Mutating a minibinder against an archaeal UPF0235 protein

The target was the archaeal UPF0235 protein D7I04_01665.

Target sequence: MSHRWLVESGDDVLIFIHMLPNSSKKSIFGVDKWRDRLKVSVLSPPISGQANMELVELISSWASVKKKNVVIEKGHKTQQKTVRIKNIKYEHIFQLIGE

Starting binder sequence: SSLEEMSQQERVERFRELARQALQINARLDYLESQEEQSQEIQAEIARLLAEKEQLIDQADEIDQFQQQRGYYFEGNELAILAWAQALLEAQNQ

Structure prediction before any mutation:
Amino acid sequence: MSHRWLVESGDDVLIFIHMLPNSSKKSIFGVDKWRDRLKVSVLSPPISGQANMELVELISSWASVKKKNVVIEKGHKTQQKTVRIKNIKYEHIFQLIGE
Amino acid sequence: SSLEEMSQQERVERFRELARQALQINARLDYLESQEEQSQEIQAEIARLLAEKEQLIDQADEIDQFQQQRGYYFEGNELAILAWAQALLEAQNQ
Repeated sequence: MSHRWLVESGDDVLIFIHMLPNSSKKSIFGVDKWRDRLKVSVLSPPISGQANMELVELISSWASVKKKNVVIEKGHKTQQKTVRIKNIKYEHIFQLIGE
Repeated sequence: SSLEEMSQQERVERFRELARQALQINARLDYLESQEEQSQEIQAEIARLLAEKEQLIDQADEIDQFQQQRGYYFEGNELAILAWAQALLEAQNQ
């Protein structure tokens, strides 16, 4: 089974995300098997700073890290985001998905 | 653009086909990556498949963005597409 949505990057991890804006709830709800991206829903409209802020807050809460350690590296204006979490172990994040 | 000329049903059908092809590529990648030895030929095929999948995803994302700008595409529709594509792949393995 492939886990291409999560990659080690030095002392950090990169998470490849498919973001769904305008949703009825904020959640992390599984892996997009055909895109190999973590699926994340946010309440805010698409292509907005609020959507990006919501994403950072959701990821930081989910991973139990400070917001300053969660950085959107790519995709600020698209649904396909690359998010870096600084100074965290791959296994810590991998365990959060579970089944 | 050609997306503007398509009906809503045609755009959804095109999206479903792109997702199905990406899932087929994922199954092929999983097979190749499971080989104990990664010959240069296997590595080249993996690279080719990854490039092809990226093109499929880019095309699907163009449709997704078009639909979202018009308020038609929601997560429920995407889930239905994934369920359909997964069922199709399971049927091919029967």

All structures and outcomes described here are computed predictions, and none has been checked by experiment.

The first round made A60→W in helix 2 of the binder, where alanine rested against target W34. It scored level with the starting design, which remained the parent, the best design so far. The tryptophan also met W34, but binder F15 and I57 lost touch with that ring while binder K53 and E54 gained contacts with target R35 and R37. Gains and losses may have cancelled.

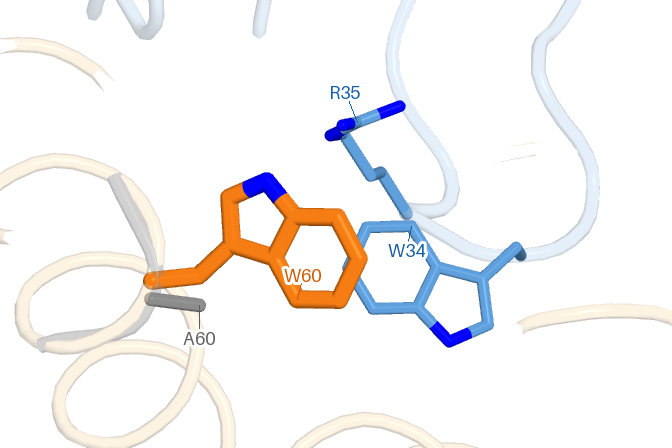
A60→W near target W34 and R35, with the old binder laid onto the new pose (old side chain gray, new orange, target residues blue). Throughout, dashed lines are the polar contacts of just the one model drawn; the description keeps to bonds found in a majority of the models.

Q68→L replaced a helix 2 glutamine that only grazed target Q79. Computed binding hardly moved, and the parent stayed. The leucine reached target P21 and P46, but this nonpolar contact apparently offered little net benefit.

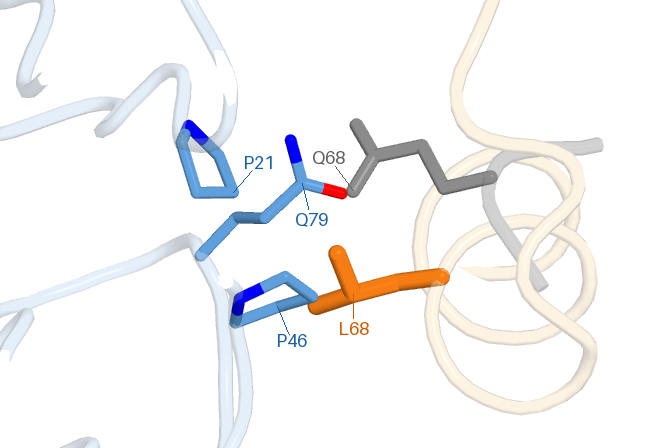
Q68→L with target P21, P46 and Q79.

K53→V removed a helix 2 lysine that formed a salt bridge with target D36 but lay near the similarly charged target R4. The mutation was predicted to impair binding. No reliable pose emerged, though losing the bridge plausibly cost more than easing the repulsion saved.

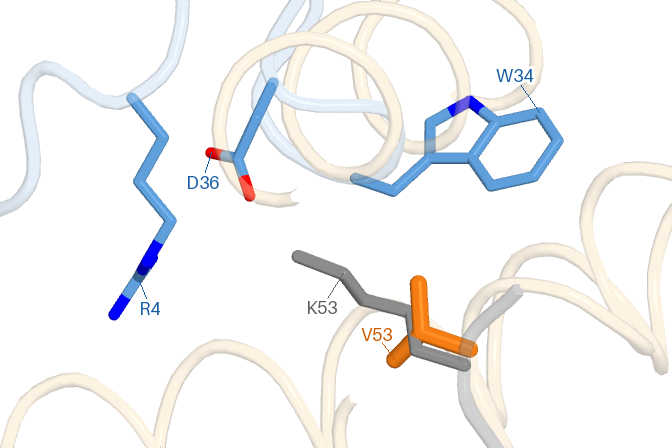
K53→V laid onto the parent's pose, with target R4, W34 and D36.

K53→R kept the positive charge facing target D36. It scored below the parent, and its placement was uncertain. Since neither valine nor arginine could stand in, this site may need lysine's shape as well as its charge.

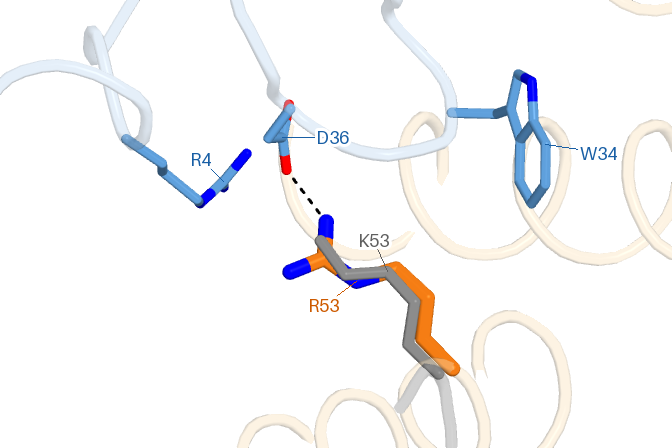
K53→R beside target R4, W34 and D36.

In helix 1, L23→T + L29→S replaced leucines lying against target W34 and R4, respectively. Computed binding went down, with no dependable pose. Smaller, polar side chains probably cover those residues less well, but the effects of the two mutations could not be separated.

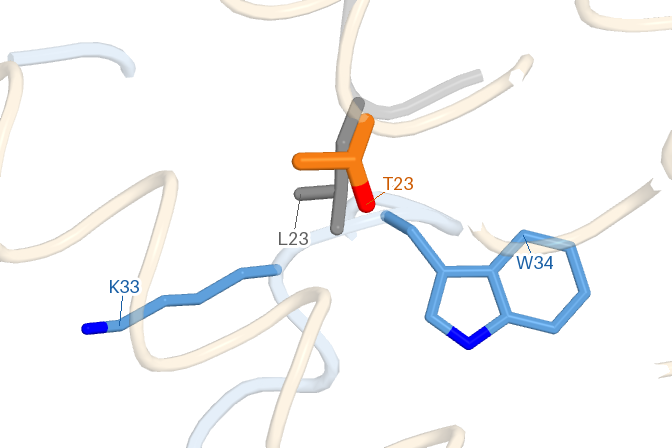
L23→T laid onto the parent's pose, with target K33 and W34.

E33→W exchanged a helix 1 glutamate that was salt-bridged to target R4. The variant was inferior by the score and could not be placed with confidence. Tryptophan can stack on arginine, but here that seemed a poor substitute for an opposite charge.

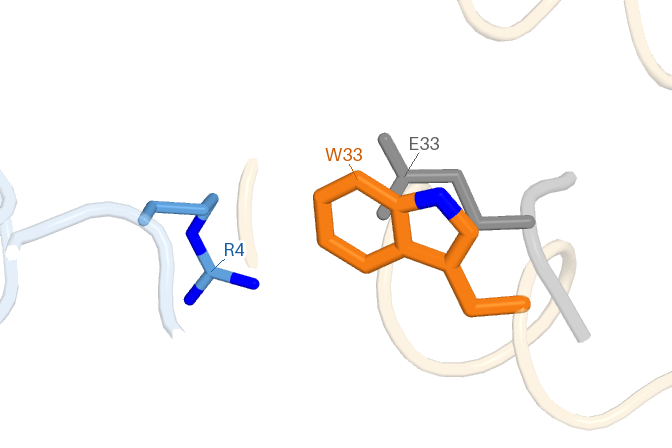
E33→W next to target R4.

The next round combined N26→F + D61→S. In helix 1, N26 hydrogen-bonded to the backbone of target K33; in helix 2, D61 formed a salt bridge with target R35 and a hydrogen bond with target Q80. The pair was predicted to destabilize the complex. The pose was unresolved, but phenylalanine cannot make asparagine's hydrogen bond and serine is short and uncharged, so either could have contributed.

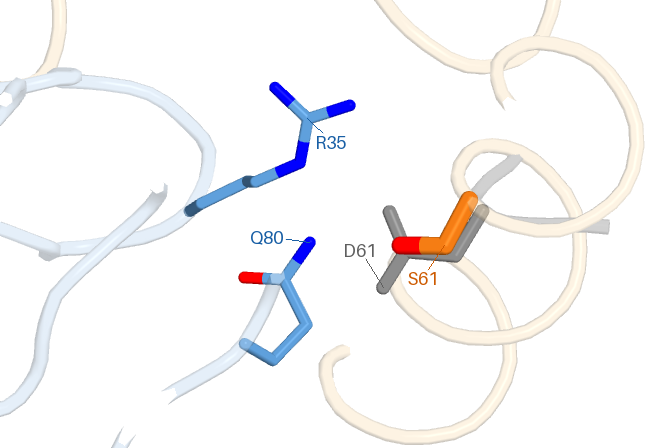
D61→S laid onto the parent's pose, with target R35 and Q80.

D64→E lengthened an acidic helix 2 side chain that paired with target R35. Computed binding went up, and this variant became the parent. The glutamate kept the salt bridge and added a hydrogen bond to target H18, while Y73 in a binder loop settled against target N22 and hydrogen-bonded to it. The extra methylene probably let the acid reach H18 without leaving R35.

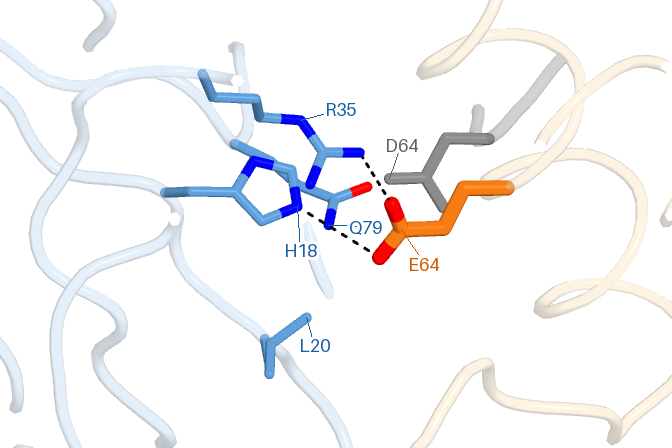
D64→E among target H18, L20, R35 and Q79.

Q55→R changed a helix 2 residue with no lasting target contact. The score was essentially unchanged, and the mutation was not kept. Arginine found no steady partner either, which likely explains the indifference.

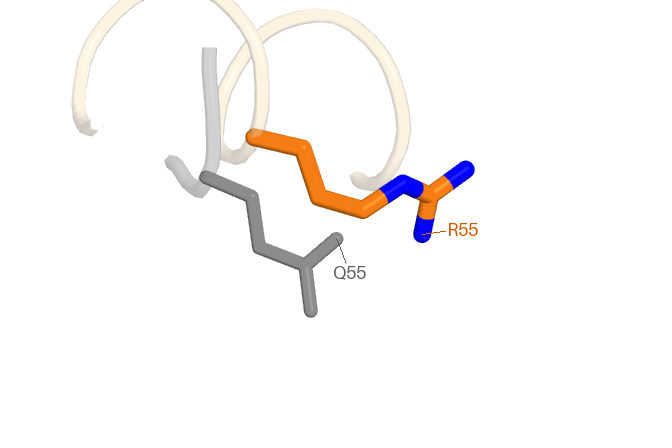
Q55→R, with no target residue near enough to draw.

F15→L shrank a helix 1 side chain that leaned on target W34. The variant scored below the parent. Leucine made no stable target contact, binder I57 came away from W34, and binder Y73 lost its hold on target N22. The larger aromatic ring may therefore help seat the wider interface.

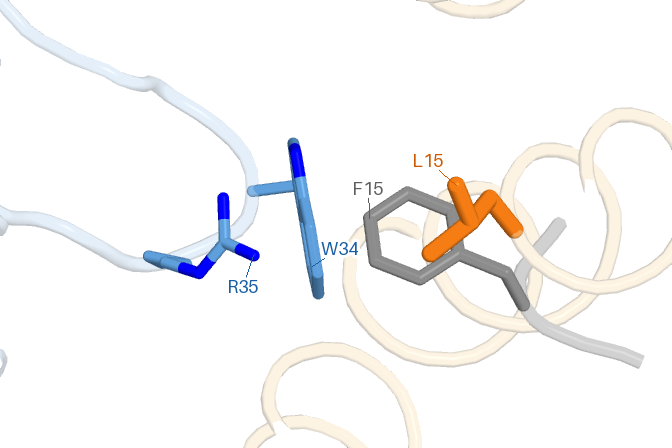
F15→L with target W34 and R35.

A22→E put an acid in helix 1 where alanine sat against target W34. Computed binding went down sharply. There was no trustworthy pose to inspect, but a longer, charged group would likely crowd the ring and be costly to bury.

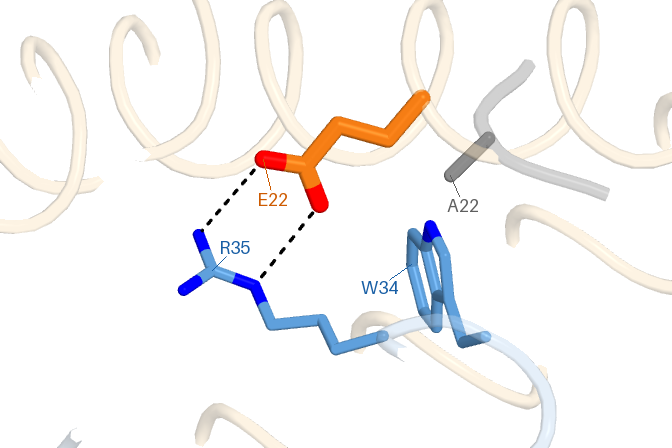
A22→E near target W34 and R35.

A22→H placed an imidazole at that same contact with target W34. It was far inferior to the parent by the score, and its binding mode was unclear. Taken with the glutamate result, this suggested room for little more than a methyl group.

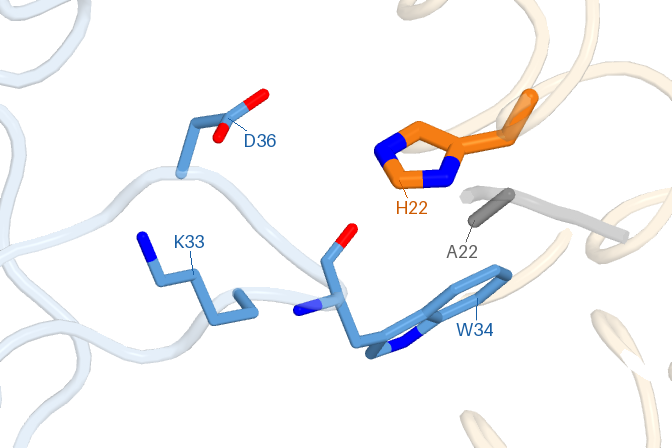
A22→H with target K33, W34 and D36.

F15→L + N26→E altered both the phenylalanine on target W34 and the asparagine that, in this parent, hydrogen-bonded to target D36 and the K33 backbone. The combination was predicted to impair binding severely and gave no reliable pose. F15→L had been harmful alone; the glutamate probably added to the damage by replacing a hydrogen-bond donor with a negative charge beside D36.

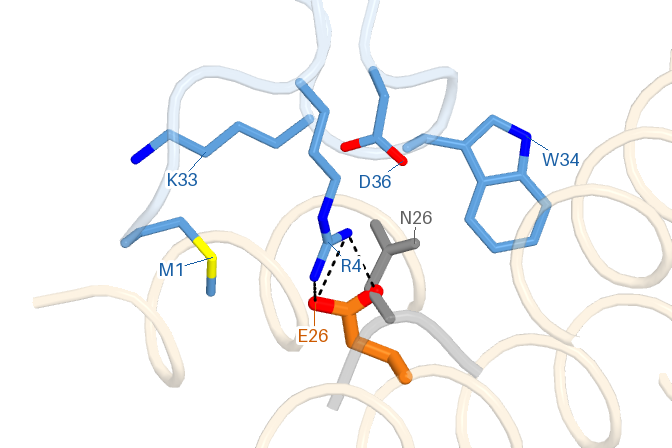
N26→E among target M1, R4, K33, W34 and D36.

A60→H returned to the helix 2 alanine touching target W34. It scored far below the parent, leaving the pose in doubt. Size alone is a weak explanation, since tryptophan had been tolerated in the starting design. Burying histidine's polar nitrogens may have been the greater problem.

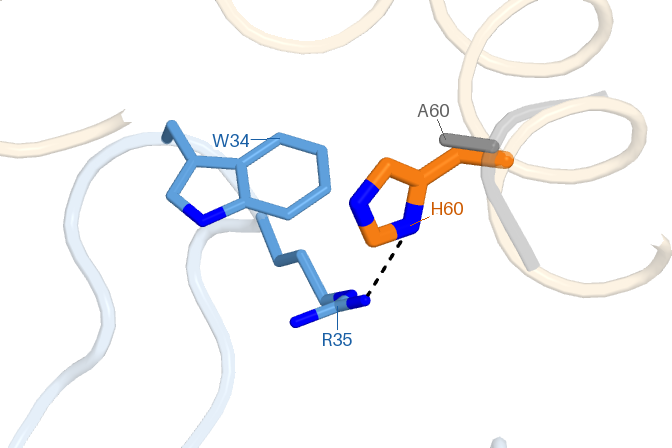
A60→H beside target W34 and R35.

I57→E + A60→N made neighboring helix 2 positions polar; the isoleucine had contacted target W34 and R35, and the alanine W34. This was predicted to destabilize the complex. Both new residues still touched W34, but the binder shifted, and its E64 gained a salt bridge with target K39. That bridge apparently could not repay the loss of nonpolar surroundings for the ring, although neither mutation was tried alone.

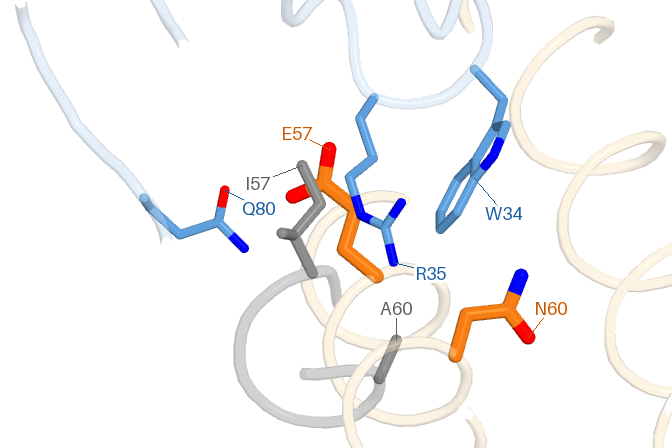
I57→E + A60→N with target W34, R35 and Q80.

D61→N neutralized the helix 2 aspartate that bridged to target R35 and hydrogen-bonded to target Q80. The variant was superior by the score, so D61→N joined D64→E in the parent. Asparagine held R35 through a hydrogen bond and gave up Q80. These contacts do not explain the gain by themselves; perhaps removing a charge near binder E64 eased repulsion while preserving the side chain's shape.

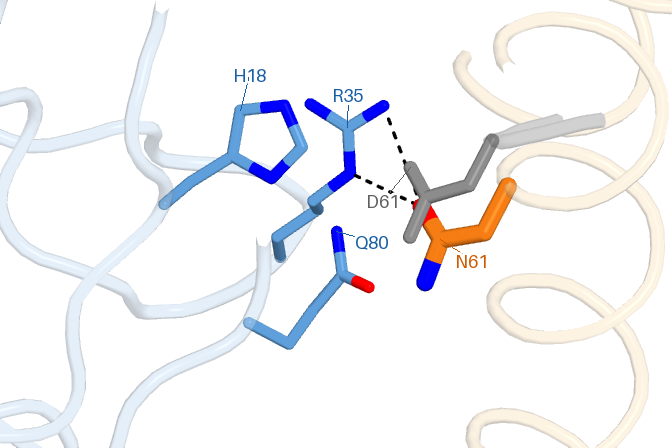
D61→N near target H18, R35 and Q80.

R20→A + N77→E changed residues in helices 1 and 3, neither in regular contact with the target. The pair was predicted to improve binding greatly and was kept. Neither new residue engaged the target steadily, but in helix 3 binder E78 formed a salt bridge with target K39 and binder I81 came against target W34. The benefit seemed indirect, possibly through better seating of that helix, and could not be assigned to either mutation.

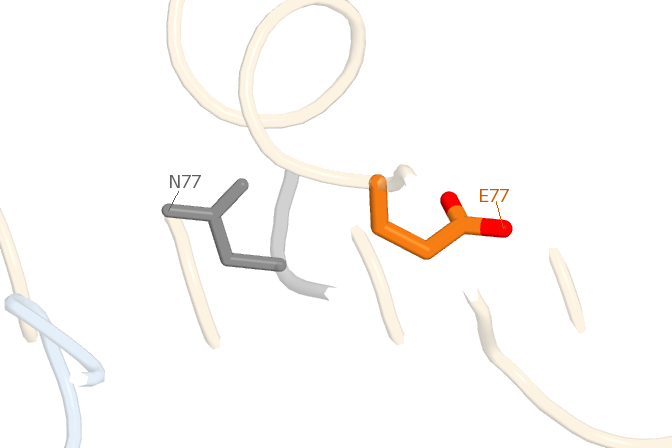
N77→E, with the old binder laid onto the new pose and no target residue near enough to draw.

The best design overall carried R20→A + D61→N + D64→E + N77→E. It scored far above the start, and its interface was predicted with confidence.

Final binder sequence: SSLEEMSQQERVERFRELAAQALQINARLDYLESQEEQSQEIQAEIARLLAEKEQLIDQANEIEQFQQQRGYYFEGEELAILAWAQALLEAQNQ

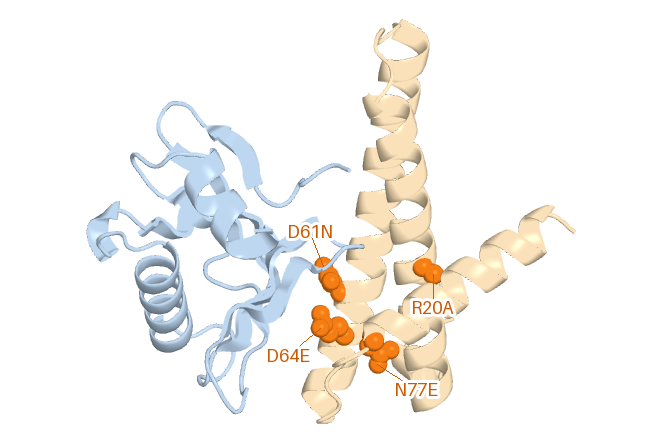
The final complex, with the target pale blue, the binder pale orange and side chains that differ from the start as orange spheres.

The predictions favor a binder that surrounds target W34 with nonpolar side chains, here F15, A19, A22, L23, I57, A60 and I81. They prefer an aromatic ring at binder position 15 and a very small residue at 22. Position 60 tolerated tryptophan without benefit, while every variant that put glutamate, histidine, asparagine or threonine into this pocket scored below its parent.

Around that core, the predictions favor closely matched polar partners. Binder D30 and E33 supply acids for target R4, with L29 alongside; binder N26 hydrogen-bonds to target D36 and the K33 backbone; and lysine at binder position 53 pairs with D36. Near target R35, a neutral amide at 61 and the longer acid at 64 are preferred, while binder Q68, Y73 and E78 meet target Q79, N22 and K39, respectively. The changes to avoid are crowding position 22, making the pocket polar, and disturbing the partners of target R4 and D36.